# A nanobody against a PASTA domain-containing protein

Let's begin with a tryptophan, the only one in our target, a PASTA domain-containing protein from Actinomycetota. It sits on a strand, just past a loop that runs from greasy side chains into polar ones. That loop, nearby strands and one face of a helix make up our site.

Here is the target: MRRILMLLALCAVLAGCGGTYNPPAVPAATPTSPSALTVPDEVGKNAAVALDELHKLGFTNVDLGTVDGHEVVILPQNWTVRTQSAAPGTRLAGAAKIVLGCARNG

And here is our starting binder, a nanobody: QVQLVESGGGSVQAGGSLRLSCAASGNISSIYLMGWFRQAPGKEREGVAALDSRTGSTYYADSVKGRFTVSLDNAKNTVYLQMNSLKPEDTALYYCAAKAYYGGSGYFLAGYIDYWGQGTQVTVSA

Modelled complex:
């Protein structure tokens, strides 16, 4: 008797109990538009050269950090790139942030 | 609106000295990093020396350390470059350059400079 009342309530309130039509998920297209840029390999390069190369490719949001953690890069030509935040071959928008980890030359 | 006016360029024999001056005028209260670039024929413009006017810290290209000294006269808003032990490879057009607080990244690199002077020629003969 209690089970019949629950069945009637469920049937009467069938707010599409998850049975609503869900169209097939469209795969998210990763845009490979002309604005998407391929990250080059900058590790081992002079930091001034690396900045210039990235800028010429269209990357506008590039930061230099220091691997020693206590210095600020002021003259990039005195520094060498040791790490980069985006792996070579990564596709990014030009405005995406790239961080280069740098050590003093020599 | 900032104006940078260089002076002191000229010709000198190797081993000689020159002192460059750059007078800053206009709305200079926003300027914190001042210094010098140079461009030799057929080469990219490169940073030479910079001074942070807030801390007094100085920065030099490795090629000029120990030979060149950047300094600032706050009363005259003038930055100087004392160039000693000059070599033929120091021959270039020398530019005064300045960065403002609102410029974001603090790199003393040509693409990040807010104000440029007209340039003054330095020629070092062998």
């Amino acid at each position: 008797m209690r089970r019949i009342l629950m069945l009637l309530a469920l049937c009467a309130v069938l707010a599409g109990c998850g049975g609503t039509y869900n169209p097939p998920a469209v795969p998210a297209a990763t845009p490979t538009s002309p604005s998407a840029l391929t990250v080059p390999d900058e590790v081992g390069k002079n930091a001034a050269v690396a900045l210039d190369e990235l800028h010429k490719l269209g990357f506008t949001n590039v930061d230099l950090g220091t691997v020693d953690g206590h210095e600020v890069v002021i003259l990039p030509q005195n520094w060498t790139v040791r790490t980069q935040s985006a792996a070579p071959g990564t596709r990014l928008a030009g405005a995406a942030k790239i961080v280069l980890g740098c050590a003093r030359n020599g | 609106q900032v104006q940078l006016v260089e002076s002191g360029g000229g010709s000198v024999q190797a081993g000689g000295s020159l002192r460059l001056s750059c007078a800053a005028s206009g709305n200079i209260s926003s300027i914190y990093l001042m210094g010098w670039f140079r461009q030799a024929p057929g080469k990219e413009r490169e940073g030479v020396a910079a001074l942070d006017s807030r801390t007094g810290s100085t920065y030099y290209a490795d090629s000029v350390k120990g030979r060149f000294t950047v300094s600032l006269d706050n009363a005259k808003n003038t930055v100087y470059l004392q160039m000693n032990s000059l070599k033929p490879e120091d021959t270039a057009l020398y530019y005064c350059a300045a960065k403002a607080y609102y410029g974001g990244s603090g790199y003393f690199l040509a693409g990040y400079i807010d104000y440029w002077g007209q340039g003054t020629q330095v020629t070092v003969s062998a």

Numbering runs sequentially along each chain, with no antibody scheme. Every structure is computed rather than measured, as is every verdict on whether a change helps, hurts or preserves binding. Each mutant is made from the running best and compared with it.

## CDR2 and CDR3 around the hydrophobic loop

We start with Y59I and Y107N. Honestly, this mutant looks like a big step backward in predicted binding. The binder's Y59, in CDR2, rests on target I74 and L75. Its Y107, in CDR3, lies against target L51, L64, V73 and P76 and hydrogen-bonds to the L64 backbone. With both rings gone, the model can't place the binder reliably, so lost packing is only an inference.

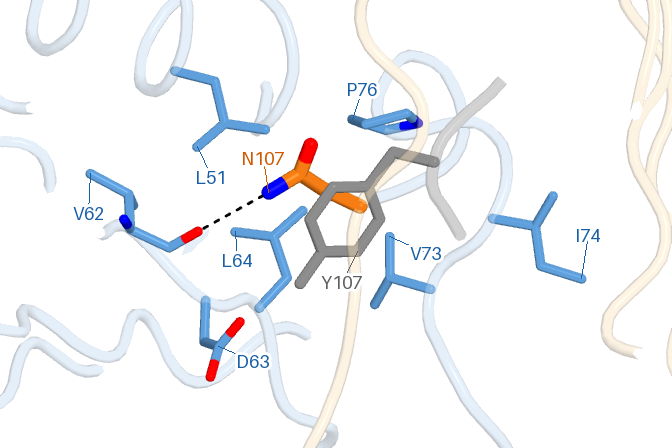
Here is Y107N near target L51, L64, V73 and P76, with the old side chain gray, the new one orange and target residues blue. Each close-up shows one of several predicted models, with close polar atoms joined by dashes; the text counts only contacts that most of the models share.

The Y59L, L109V variant's predicted binding falls far below the running best. Binder L109, in CDR3, spans target A48 and L51 on the helix and P76 on the loop. Valine has less reach, but we have no dependable structure to tell us which change matters.

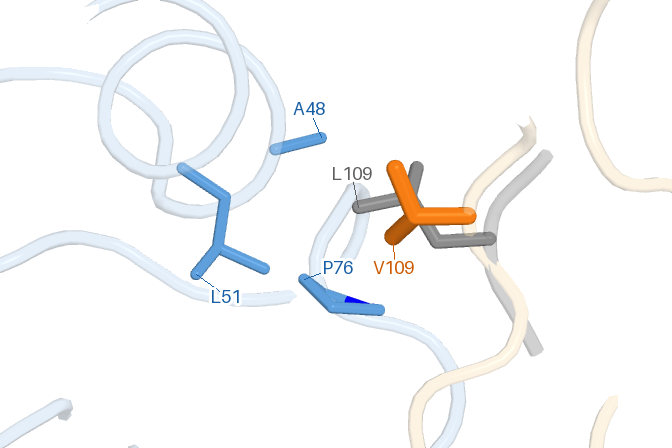
L109V is shown beside target A48, L51 and P76.

Carrying F108L and Y112F, both in CDR3, the modelled complex appears less stable than the running best. Binder F108 pairs its backbone with target I74 and covers I74 and L75, while Y112 only grazes target L51 and V62. Leucine could keep the backbone bond yet cover less surface, although the new arrangement is uncertain.

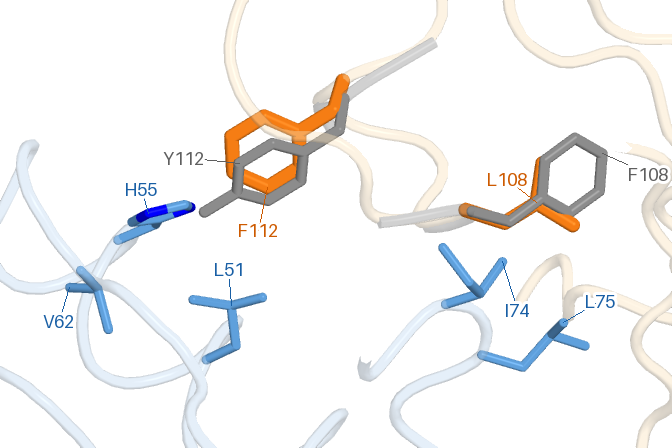
F108L and Y112F appear with target L51, H55, V62, I74 and L75.

Next, the L33A, F108I mutant looks like a large step backward in the prediction. Binder L33, in CDR1, only brushes target I74. No clear pose emerges, but position 108 has again lost its ring, which suggests that target I74 and L75 prefer a broad aromatic partner.

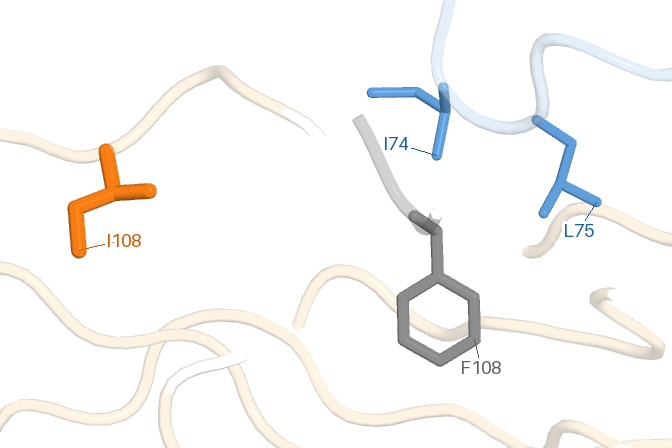
F108I is laid onto the earlier design's pose, beside target I74 and L75.

With Y59M and Y107F, computed binding underperforms the running best by a wide margin. Phenylalanine lacks the hydroxyl for bonding to the target's L64 backbone, and methionine replaces the ring on target I74 and L75 with a flexible chain. Either could matter, and the modelled placement is too doubtful to decide.

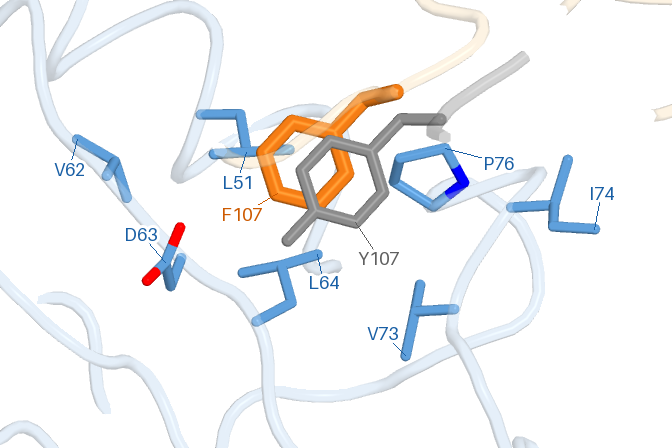
Y107F is shown among target L51, L64, V73 and P76.

Carrying Y59V and L109I, the complex is predicted to be less stable than the running best. Both new side chains stay greasy but branch close to the backbone. Their shapes may fit the target's loop and helix less well, though we can't trust their new contacts.

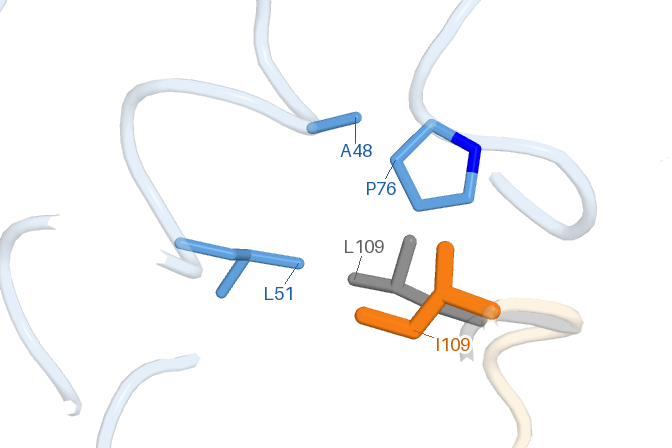
L109I appears next to target A48, L51 and P76.

Honestly, the S105G, Y107Q mutant looks like a major predicted setback. Binder S105, in CDR3, only skims target D63, so the tyrosine has far more contact to lose. Glycine may also loosen CDR3, but without a settled pose we can't separate the effects.

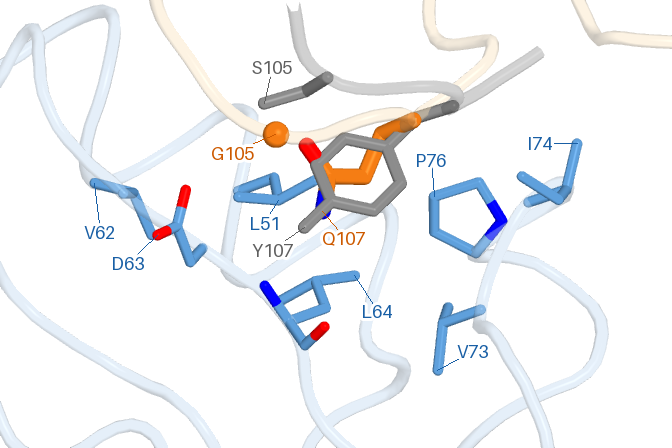
Y107Q and S105G are shown with target L51, D63, L64 and P76.

The Y107S, L109F variant is expected to bind far more weakly than the running best. One side chain shrinks and the other grows, at positions that both touch target L51 and P76. The mutant finds no convincing placement, so its contacts offer no explanation.

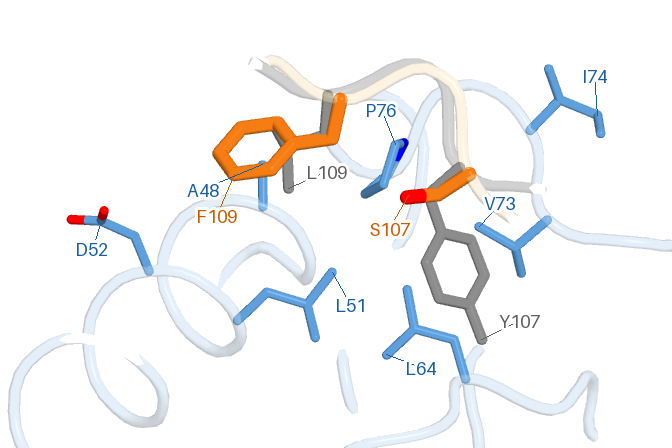
Y107S and L109F are laid onto the earlier pose, near target A48, L51, V73 and P76.

With Y107R and Y112T aboard, the computed complex appears far less stable than the running best. Arginine brings a charge to the largely hydrophobic patch around target L64 and V73, which may be costly. Where it would actually sit remains unresolved.

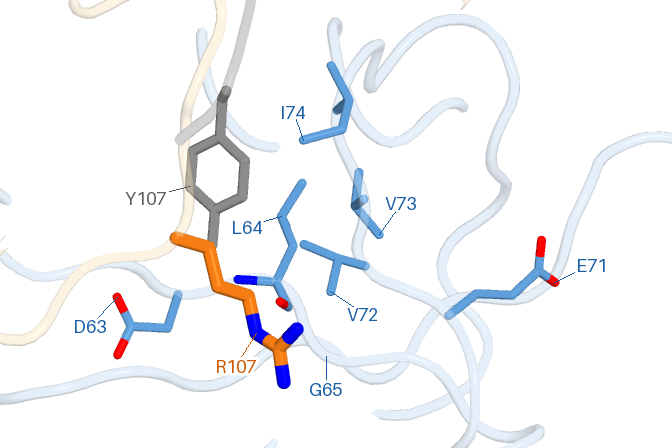
Y107R is laid onto the earlier pose, near target D63, L64, E71 and V73.

## CDR2 and the approach to the tryptophan

The Y59F, Y112T mutant looks like a step backward in the model. Binder F59 still lies on target I74 and L75, but T112 makes no lasting contact, and binder F108 loses its packing against I74. Keeping a ring at 59 evidently doesn't suffice here, and the starting design remains the running best.

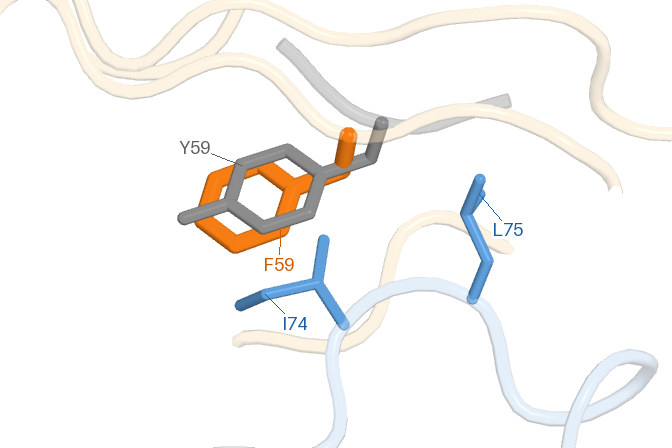
Y59F is shown beside target I74 and L75.

The Y32R, Y59E variant's predicted binding outperforms the running best, so both changes go forward. Binder E59 keeps the packing on target I74 and L75 and now hydrogen-bonds to their backbone. It also bonds to target N78 and our tryptophan, W79, and lies against W79 and R104. The binder shifts, and its D62 gives up a backbone bond to N78.

Why would a carboxylate suit a greasy loop? Even hydrophobic residues offer backbone NH groups, and glutamate is a good acceptor. Binder position 32, in CDR1, has no stable contact before or after, so E59 is the likelier explanation, though nothing isolates it.

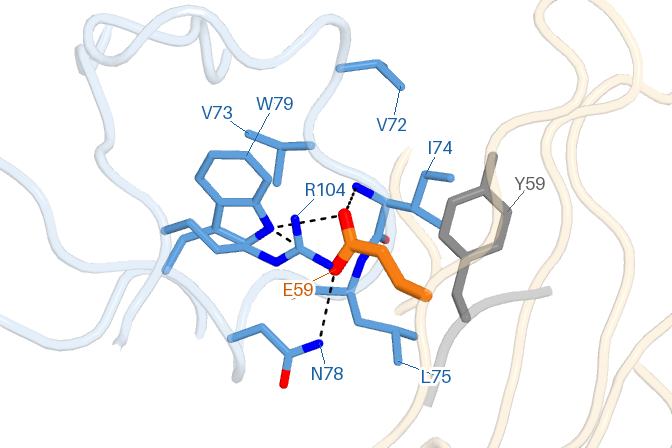
Y59E appears with target I74, L75, N78, W79 and R104.

Carrying T58M and E59M in CDR2, the modelled complex appears less stable than the running best. Binder M59 loses those hydrogen bonds and merely brushes target L75, while position 58 loses its light touch on I74. The pose moves, bringing binder L33 onto target I74 and taking binder Y112 off target L51 and H55. This fits a need for a strong acceptor at 59.

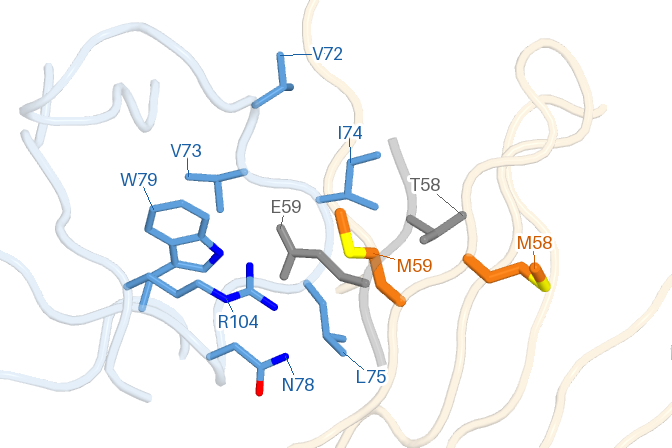
E59M and T58M are shown near target I74, L75, N78 and W79.

## CDR3 and the helix face

Honestly, the T55N, L109F mutant looks like a wash in predicted binding, and neither change is kept. Binder F109 retains target A48, L51 and P76 and adds D52. In CDR2, position 55 loses faint contact with target E71 and V72. The helix face seems to have room for a larger hydrophobic side chain.

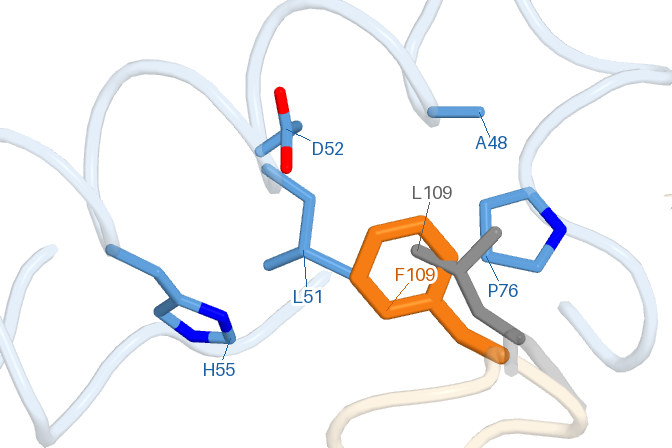
L109F appears with target A48, L51, D52, H55 and P76.

With Y107S and L109G, computed binding outperforms the running best, and we keep both. Binder position 107 trades its hydrogen bond to the target's L64 backbone for one to the V73 backbone, nestling against V73, I74 and P76. Binder G109 hardly reaches the target, but G111 and Y112 gain hydrogen bonds to target H55, and Y112 gains another to the backbone of target F59. Binder K65 also escapes the like charge of target R104, although binder E59 and F108 each lose some packing.

Smaller side chains may let CDR3 settle differently. Remember that Y107S fares badly alongside L109F in the starting design, so its value seems to depend on its company.

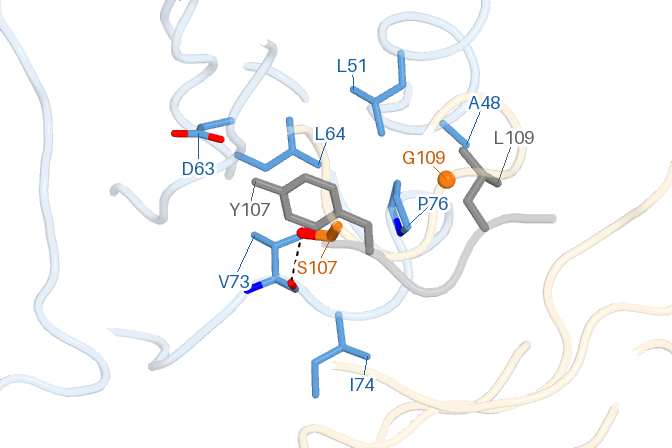
Y107S and L109G are shown among target A48, L51, L64, V73 and P76.

Carrying G109M and G111I, the complex is predicted to be more stable than the running best, and this mutant takes over. Binder M109 covers target A48, L51, D52 and P76, while I111 packs against H55 in place of the earlier backbone bond. Binder Y112 loses its bonds to target H55 and F59, but CDR2 gains packing on target E71, I74 and R104. The added packing plausibly outweighs the lost bonds, though we can't credit either change alone.

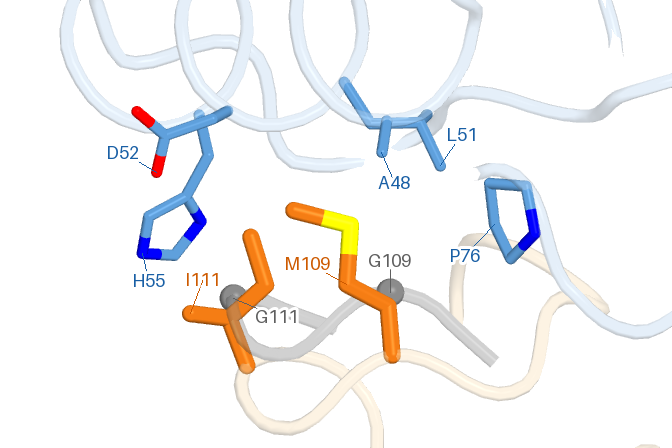
G109M and G111I appear beside target A48, L51, D52, H55 and P76.

The G104Y, M109K mutant looks like a big step backward in predicted binding. Binder K109 keeps target A48, L51 and P76 and even forms a salt bridge with target D52. In CDR3, position 104 goes from skimming target N61, V62 and D63 to skimming only D63, and CDR2 loses packing on target E71 and I74. The contacts don't fully explain so large a drop. Partly burying a charge may be costly, as may losing a flexible glycine.

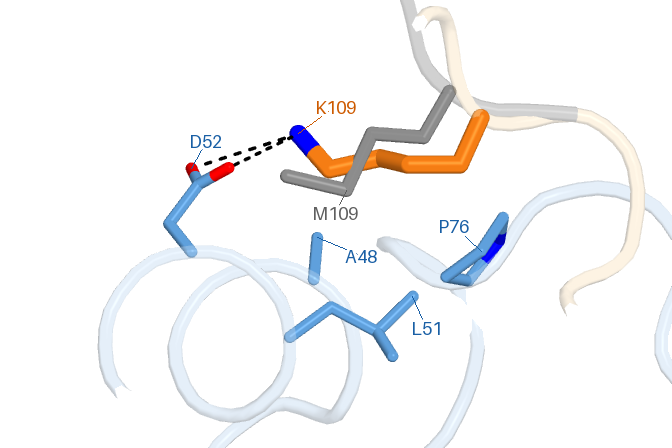
M109K is shown with target A48, L51, D52 and P76.

## CDR2 at the loop backbone

The T58S, E59L variant's predicted binding falls far short of the running best. Binder T58 only grazes target I74, whereas E59 bonds to I74, L75, N78 and W79. Leucine's side chain can make none of those bonds, which is the probable cause, although no trustworthy pose confirms it.

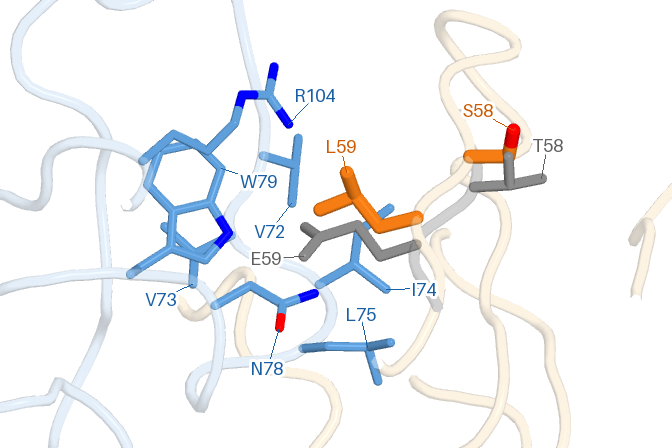
E59L and T58S appear near target I74, L75, N78, W79 and R104.

## The whole interface

The best design overall carries Y32R, Y59E, Y107S, L109M and G111I. It is predicted to bind far better than the start, with moderate confidence in the modelled interface.

Here is its sequence: QVQLVESGGGSVQAGGSLRLSCAASGNISSIRLMGWFRQAPGKEREGVAALDSRTGSTEYADSVKGRFTVSLDNAKNTVYLQMNSLKPEDTALYYCAAKAYYGGSGSFMAIYIDYWGQGTQVTVSA

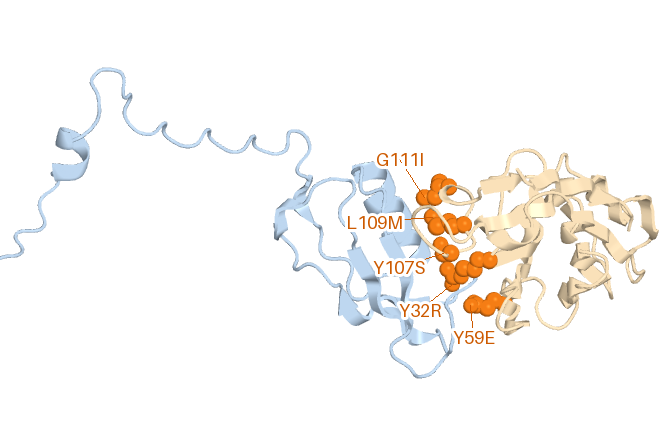
The whole final complex has the target in pale blue, the binder in pale orange and the side chains that differ from the start as orange spheres.

So what does this target want? At its loop, the predictions favor glutamate at binder position 59, accepting hydrogen bonds from the target's I74 and L75 backbone and from N78 and W79. They favor keeping the aromatic binder F108 over I74 and L75, with a small serine at 107 beside target P76 in this setting. The backbones of binder G47 and Y60 add bonds to target Q77 and N78.

Along the helix, they favor hydrophobic cover, with methionine at binder 109 across target A48, L51 and D52, and isoleucine at 111 on H55. They argue against hydrophobic replacements at 59, aliphatic ones at 108, and lysine at 109 together with tyrosine at 104. Since every change here comes with a partner, treat each preference as an inference from pairs.